# Side-chain changes in a nanobody against a bacterial glycosyltransferase family 1 protein

Target, a bacterial glycosyltransferase family 1 protein: MRRRFMVCVDNRGYESSLEIRKLYEVLIDRVVEKHHQVRVIDESGEDYLYPEKFFAPVRLPHVTKEKLELMSA

Starting nanobody, numbered sequentially along the chain: QVQLVESGGGLVQPGGSLRLSCAASGFTISKYQMIWVRQAPGKGPEWIAYIGPNGYTERDDSTKGRFTISRDNAKNTLYLQMTSLKPEDTALYYCARQPPRSLDLDYRGPGTQVTVSS

Predicted starting complex, target first:
């Protein structure tokens, strides 16, 4: 299963749930994205909606992506 | 109990301005993503602008920068500053709260009517 990851670049107002410069798994949700938001599995392990601009896209080498997917708990 | 009460609507001529207010009680407005929505007769709801806990704002391009969302945390009140009003802005305007996991707004006010007519 292919997973999408993004880097948190802003966490003001969400400091208990997001850490700046940390990678988070993003679930693809096109309706949410039309409202300029993204569905993110945050520090709680559950998916929440966040402003799209809090995250930046990241391109991961195949090996890195595989290792991150094996670490999912 | 959660309550949202809008005010500031009315009849205004094209080109005019209005400031809408949304007084919140039963929760702290700065802890949530808050939204202004409008609905004209026979049309679906239209998200106009939103403001997040951190103060981040986003607004819909349909208003072409004429509407600005803000809040006053000390008064627990949300605002919508409307300028250069046009007849197509005529609608019921209400504020709403967005829950953290859904686009399904969990609380809304009864709304305030804005009518733009010459």
């Amino acid at each position: 299963m292919r997973r999408r990851f993004m880097v948190c670049v802003d966490n003001r107002g969400y400091e208990s749930s997001l850490e700046i410069r940390k990678l988070y798994e993003v679930l693809i949700d096109r309706v949410v994205e039309k409202h300029h938001q993204v569905r993110v599995i945050d520090e709680s392990g559950e998916d929440y909606l966040y402003p799209e601009k809090f995250f930046a896209p990241v391109r991961l080498p195949h090996v890195t992506k595989e290792k991150l997917e094996l670490m999912s708990a | 109990q959660v309550q949202l009460v809008e005010s500031g609507g009315g009849l205004v001529q094209p080109g005019g301005s209005l400031r809408l207010s949304c007084a919140a009680s039963g929760f702290t407005i700065s802890k949530y993503q808050m939204i202004w929505v409008r609905q004209a007769p026979g049309k679906g709801p239209e998200w106009i602008a939103y403001i997040g806990p951190n103060g981040y704002t986003e607004r819909d391009d349909s208003t072409k920068g004429r509407f600005t969302i803000s809040r006053d945390n000390a008064k627990n009140t949300l605002y919508l500053q409307m300028t250069s009003l046009k007849p197509e802005d005529t609608a019921l305007y209400y504020c709403a709260r967005q829950p953290p996991r859904s686009l399904d707004l969990d609380y809304r006010g009864p709304g305030t009517q804005v009518t733009v007519s010459s």

All structures and binding outcomes here were computed rather than measured.

## Y50→A/R101→K

Y50→A/R101→K was predicted to render the binder less potent than the starting design, which served as the first template. Binder Y50 in CDR2 had hydrogen-bonded to the backbone of target H36, while R101 in CDR3 had formed salt bridges with target E46 and D47. The variant could not be placed reliably on the target. Alanine lacks the hydroxyl and lysine offers fewer hydrogen-bond donors than arginine, so either change may have been responsible.

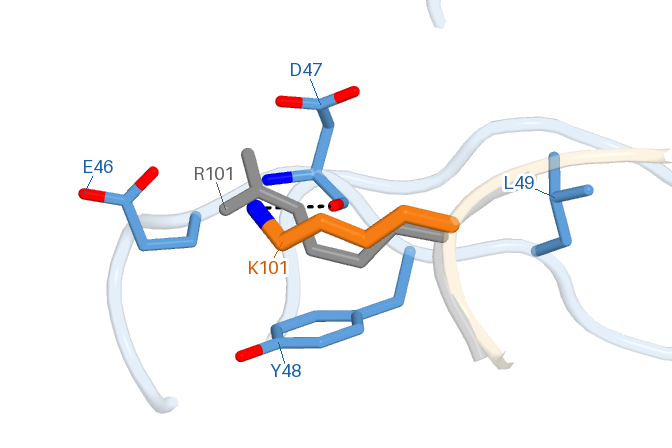
R101→K beside target E46, D47, Y48 and L49, with the old side chain in gray, the new one in orange and target residues in blue. Here and below, any dashes link polar atoms that lie close in one sampled model; some don't hold up in repeat predictions, and the text doesn't count them.

## Q33→L/N54→Q/R101→I

When Q33→L/N54→Q/R101→I was modeled, the complex was destabilized, and the template was kept. Binder Q33 in CDR1 had only grazed target Y14 and Q37, and N54 in CDR2 had rested against target R12. No dependable arrangement emerged. Isoleucine at 101 cannot pair with the target's acidic residues, a plausible cost, although it was not tested alone.

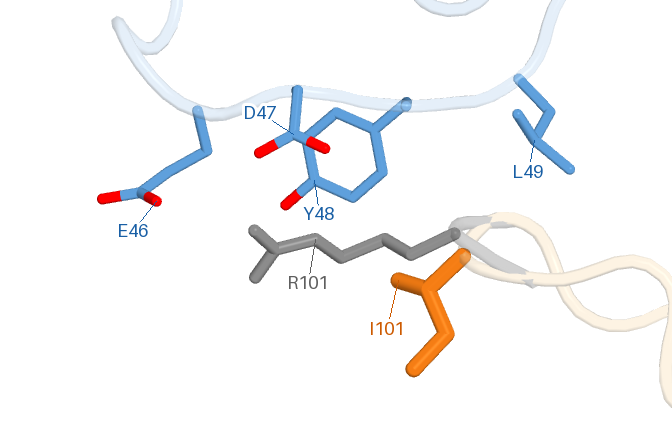
R101→I near target E46, D47, Y48 and L49.

## N54→T/R101→Y/L103→P

With N54→T/R101→Y/L103→P in place, the binder was expected to hold the target more loosely than the template did. Binder L103 in CDR3 had lain against target V31, V32, H35 and L49, a largely hydrophobic patch. The new contacts were uncertain, but tyrosine removed the charge at 101 and proline may have distorted the loop. The changes were dropped.

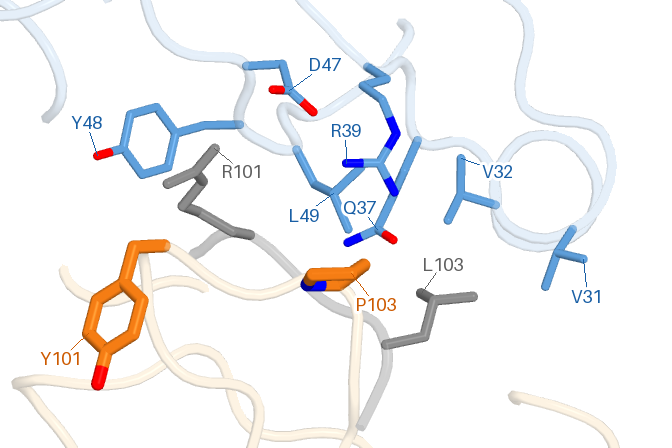
L103→P and R101→Y with target V31, V32, R39, D47, Y48 and L49.

## N54→E/P100→L/S102→V

N54→E/P100→L/S102→V appeared detrimental to predicted binding and was set aside. In the template's CDR3, P100 had leaned on target Y48 and shared a main-chain hydrogen bond with target L49, which binder S102 scarcely reached. The variant had no well-defined position. Losing the rigid proline may have loosened the pairing with this target strand, though the other changes could also have contributed.

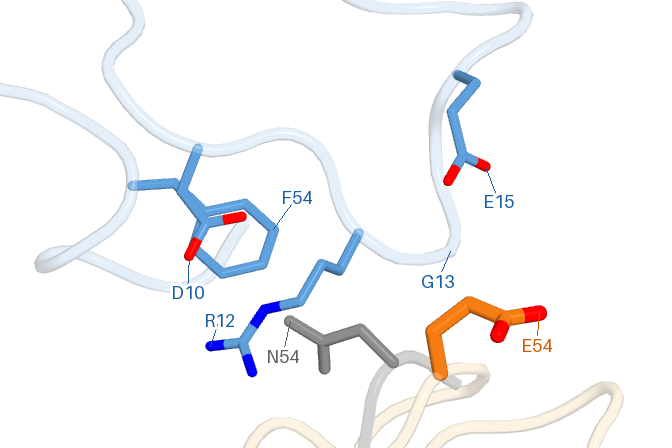
N54→E near target D10, R12, G13, E15 and F54.

## P53→V/N54→R

The P53→V/N54→R variant showed reduced computed binding, leaving the template unchanged. Binder P53 and N54 had met target loop residues Y14 and R12, respectively. Arginine may have been repelled by target R12, or valine may have relaxed the CDR2 turn, but the modeled complex was too uncertain to tell.

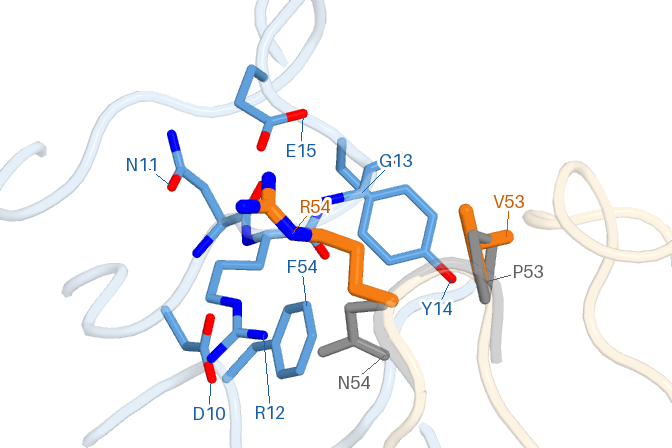
N54→R and P53→V, overlaid on the template's pose, near target D10, R12, Y14 and E15.

## S102→T/L103→F

Carrying S102→T/L103→F, the nanobody was predicted to be a weaker binder than the template, which was retained. No trustworthy contacts could be assigned. Phenylalanine may have been too bulky for the place leucine had occupied beside target V31 and V32, or the branched threonine may have strained CDR3.

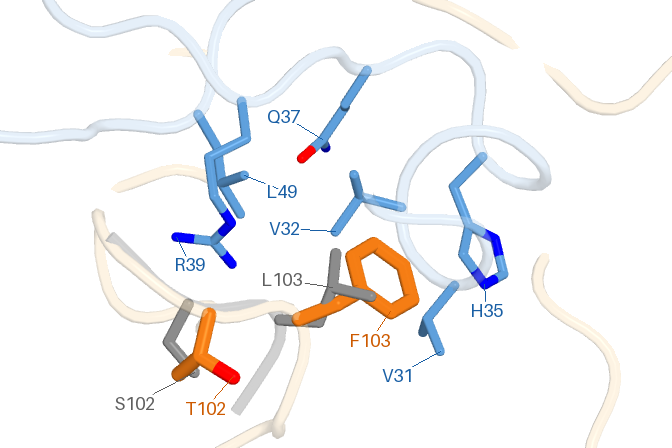
L103→F and S102→T with target V31, V32, H35 and L49.

## S102→P

S102→P made the binder less potent than the template in the prediction and was not kept. The serine had only brushed target L49, and the variant's placement was unresolved, so contacts did not explain the loss. Proline restricts the backbone and removes its amide hydrogen, which may have disturbed the neighboring binder residues P100 and R101.

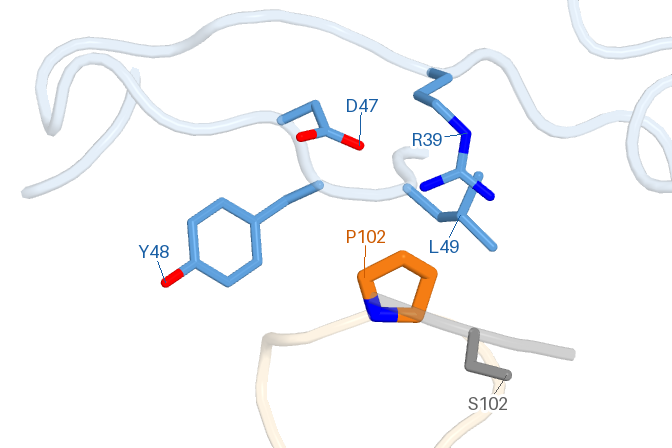
S102→P beside target R39, D47, Y48 and L49.

## S102→F

Modeling S102→F gave a less stable complex, and the template stood. Again no reliable geometry was obtained near target L49. Since both proline and phenylalanine fared worse as single changes, the loop may favor a small, polar residue here for the sake of its own shape.

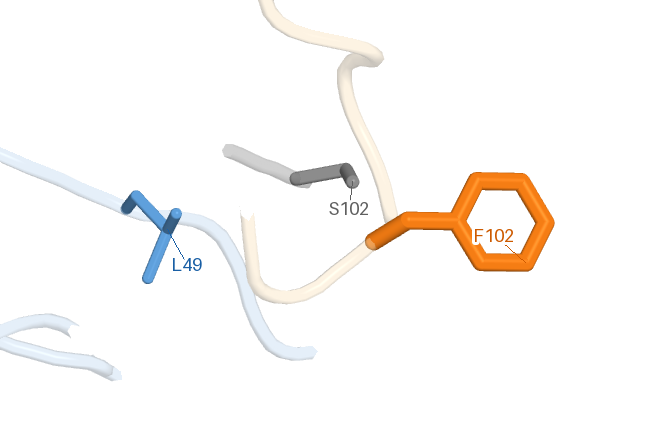
S102→F beside target L49.

## L103→S

Once L103→S was introduced, the binder was predicted to hold the target about as before, and the template kept its leucine. Serine still touched target V31 but gave up V32, H35 and L49, while binder N54 shifted from target R12 to Y14. Full coverage of the hydrophobic patch thus seemed to add little in this background.

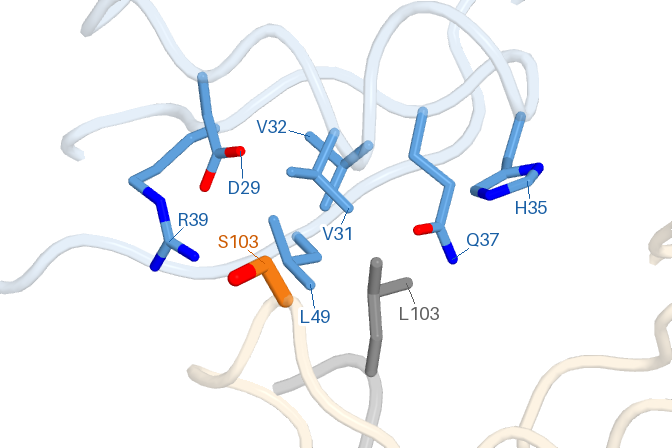
L103→S with target V31, V32, H35 and L49.

## Q33→L/N54→W

Q33→L/N54→W appeared beneficial to computed binding, and the variant became the template. Where asparagine had rested on target R12, tryptophan spread across target R12, Y14, P51 and F54, a surface suited to a broad aromatic ring. Binder L33 made only marginal contact with target Q37, and binder L103 lost target H35. The added packing offered one explanation, but the two changes were not separated, and leucine could have supplied the gain.

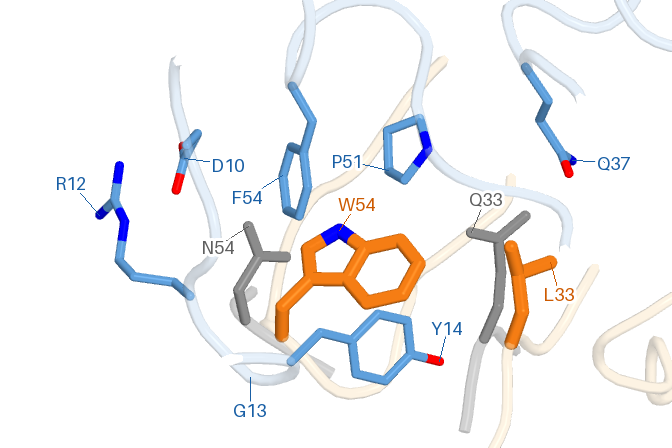
N54→W and Q33→L with target R12, Y14, Q37, P51 and F54.

## W54→G/E58→Y/Q98→R

The W54→G/E58→Y/Q98→R variant showed sharply reduced binding in the model and was discarded. Binder E58 in CDR2 had lain against target H36 and formed a salt bridge with target K53, and Q98 in CDR3 had hydrogen-bonded to target Q37. The variant found no convincing position. Glycine removed the tryptophan's ring, tyrosine removed a negative charge and arginine added a long cationic side chain, so the loss could not be assigned to one change.

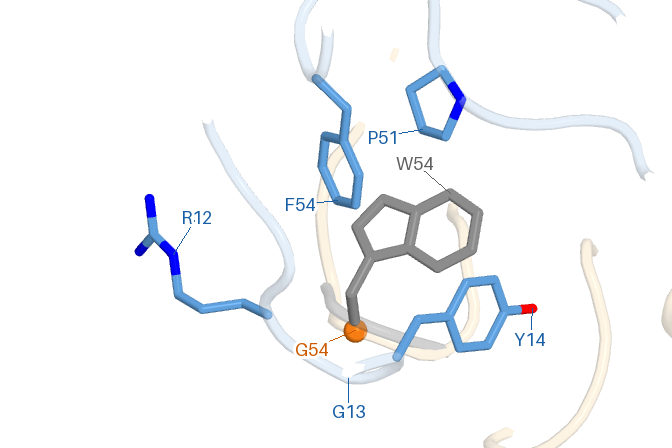
W54→G, overlaid on the template's pose, with target R12, G13, Y14, P51 and F54.

## L33→D/Y56→Q

Carrying L33→D/Y56→Q, the nanobody was expected to be a far weaker binder than the template, and neither change was kept. Binder Y56 in CDR2 had covered target P51 and K53 and hydrogen-bonded to the latter. Although the new contacts were undetermined, glutamine probably could not replace the ring, and aspartate at 33 may have been costly to shield from water.

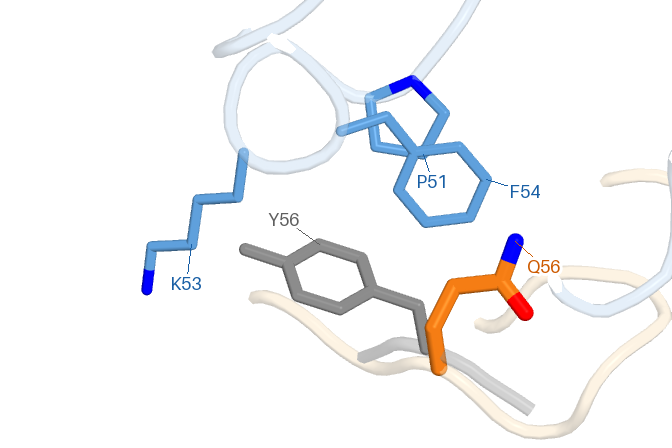
Y56→Q, overlaid on the template's pose, near target P51, K53 and F54.

## Y50→R/S102→T

Y50→R/S102→T was computed to leave the binder less potent, so the template remained. Binder Y50 had hydrogen-bonded to the backbone of target H35 and H36, whereas arginine reached only H35. Binder W47, in the framework, lost its contact with target H35, and binder E58 lost its salt bridge to target K53, although binder L103 regained H35. Threonine, like serine, merely skimmed target L49. These shifts suggested that arginine unsettled its neighbors, without excluding a cost from threonine.

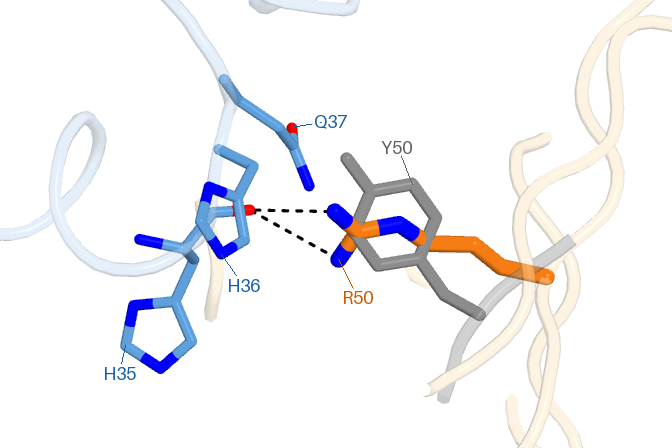
Y50→R beside target H35, H36 and Q37.

## L33→I/W54→G/L105→F

When L33→I/W54→G/L105→F was modeled, the complex was stabilized, and all three changes entered the template. Glycine surrendered the tryptophan's packing and only grazed target R12 and G13. Binder I33 lightly touched target Y14, Q37 and L49, and position 105 in CDR3 had no persistent target contact before or after. Elsewhere, binder W47 and Y50 gained packing against target H36, and binder L103 against target H35. Less bulk at 54, or an indirect effect of F105, may have let the binder settle differently.

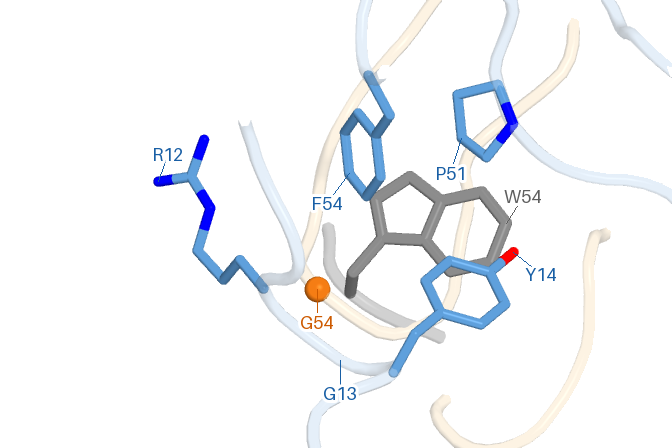
W54→G with target R12, G13, Y14, P51 and F54.

## Y50→Q/P100→I

With Y50→Q/P100→I, the binder was predicted to hold the target much more loosely, and the template was retained. Binder Y50 had hydrogen-bonded to the backbone of target H36 and pressed against target H36 and Q37, while binder P100 had engaged target Y48 and L49. The variant could not be positioned with confidence. Replacing both rings may have weakened the CDR2 and CDR3 footholds at once.

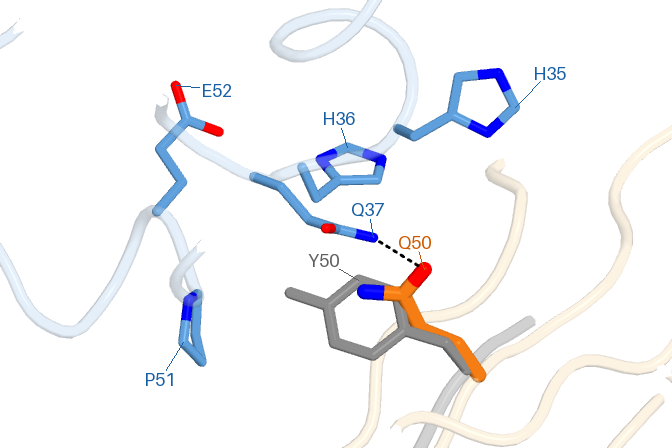
Y50→Q near target H35, H36, Q37, P51 and E52.

## I33→L

I33→L appeared highly beneficial to predicted binding and was carried forward. Leucine lightly touched target Y14 and Q37, as isoleucine had, and no longer reached L49, so its own contacts did not explain the large gain. Binder W47 gained a hydrogen bond to the backbone of target K34, binder Y50 traded packing on target H36 for P51, and binder Y56 reached target R12. Moving the side-chain branch away from the backbone may have allowed these aromatic residues to seat better.

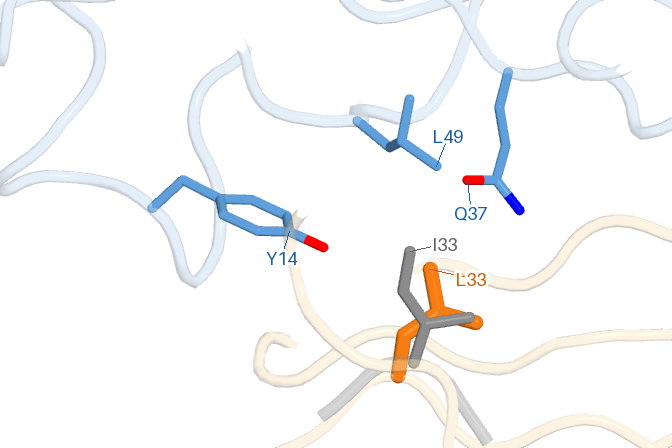
I33→L beside target Y14, Q37 and L49.

## Q33→L/N54→G/L105→F in combination

The best design differed from the start by Q33→L/N54→G/L105→F. Its predicted binding was far better, and its interface was modeled with moderate confidence.

Final sequence: QVQLVESGGGLVQPGGSLRLSCAASGFTISKYLMIWVRQAPGKGPEWIAYIGPGGYTERDDSTKGRFTISRDNAKNTLYLQMTSLKPEDTALYYCARQPPRSLDFDYRGPGTQVTVSS

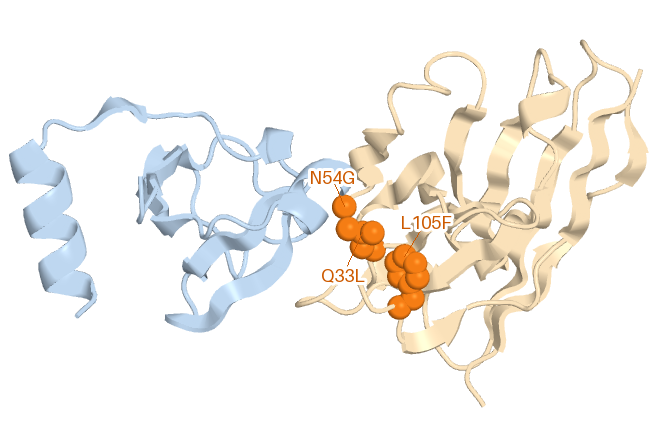
The whole final complex, with the target in pale blue, the binder in pale orange and the side chains that differ from the start as orange spheres.

The predictions favored a binder that engaged two regions of this target. Along the target's strands, CDR3 supplied a rigid P100 against Y48 and L49, a cationic R101 for E46 and D47, and a polar Q98 for Q37. Around target H35, H36 and P51, the binder presented aromatic W47, Y50 and Y56, with its acidic E58 paired to target K53 and its P53 against target Y14. Support for these binder residues came from contacts and combined changes, and W47 was never varied.

Among the other binder positions, the models strongly preferred leucine to isoleucine at 33 and favored serine over proline or phenylalanine at 102. Position 54 needed no large side chain, at least alongside F105, and 103 tolerated serine despite leucine's hydrophobic contacts. Although each was tested only with other changes, the predictions also argued against replacing Y50, Y56, P100 or R101, placing a charge at 33 or 54, and putting proline or phenylalanine at 103.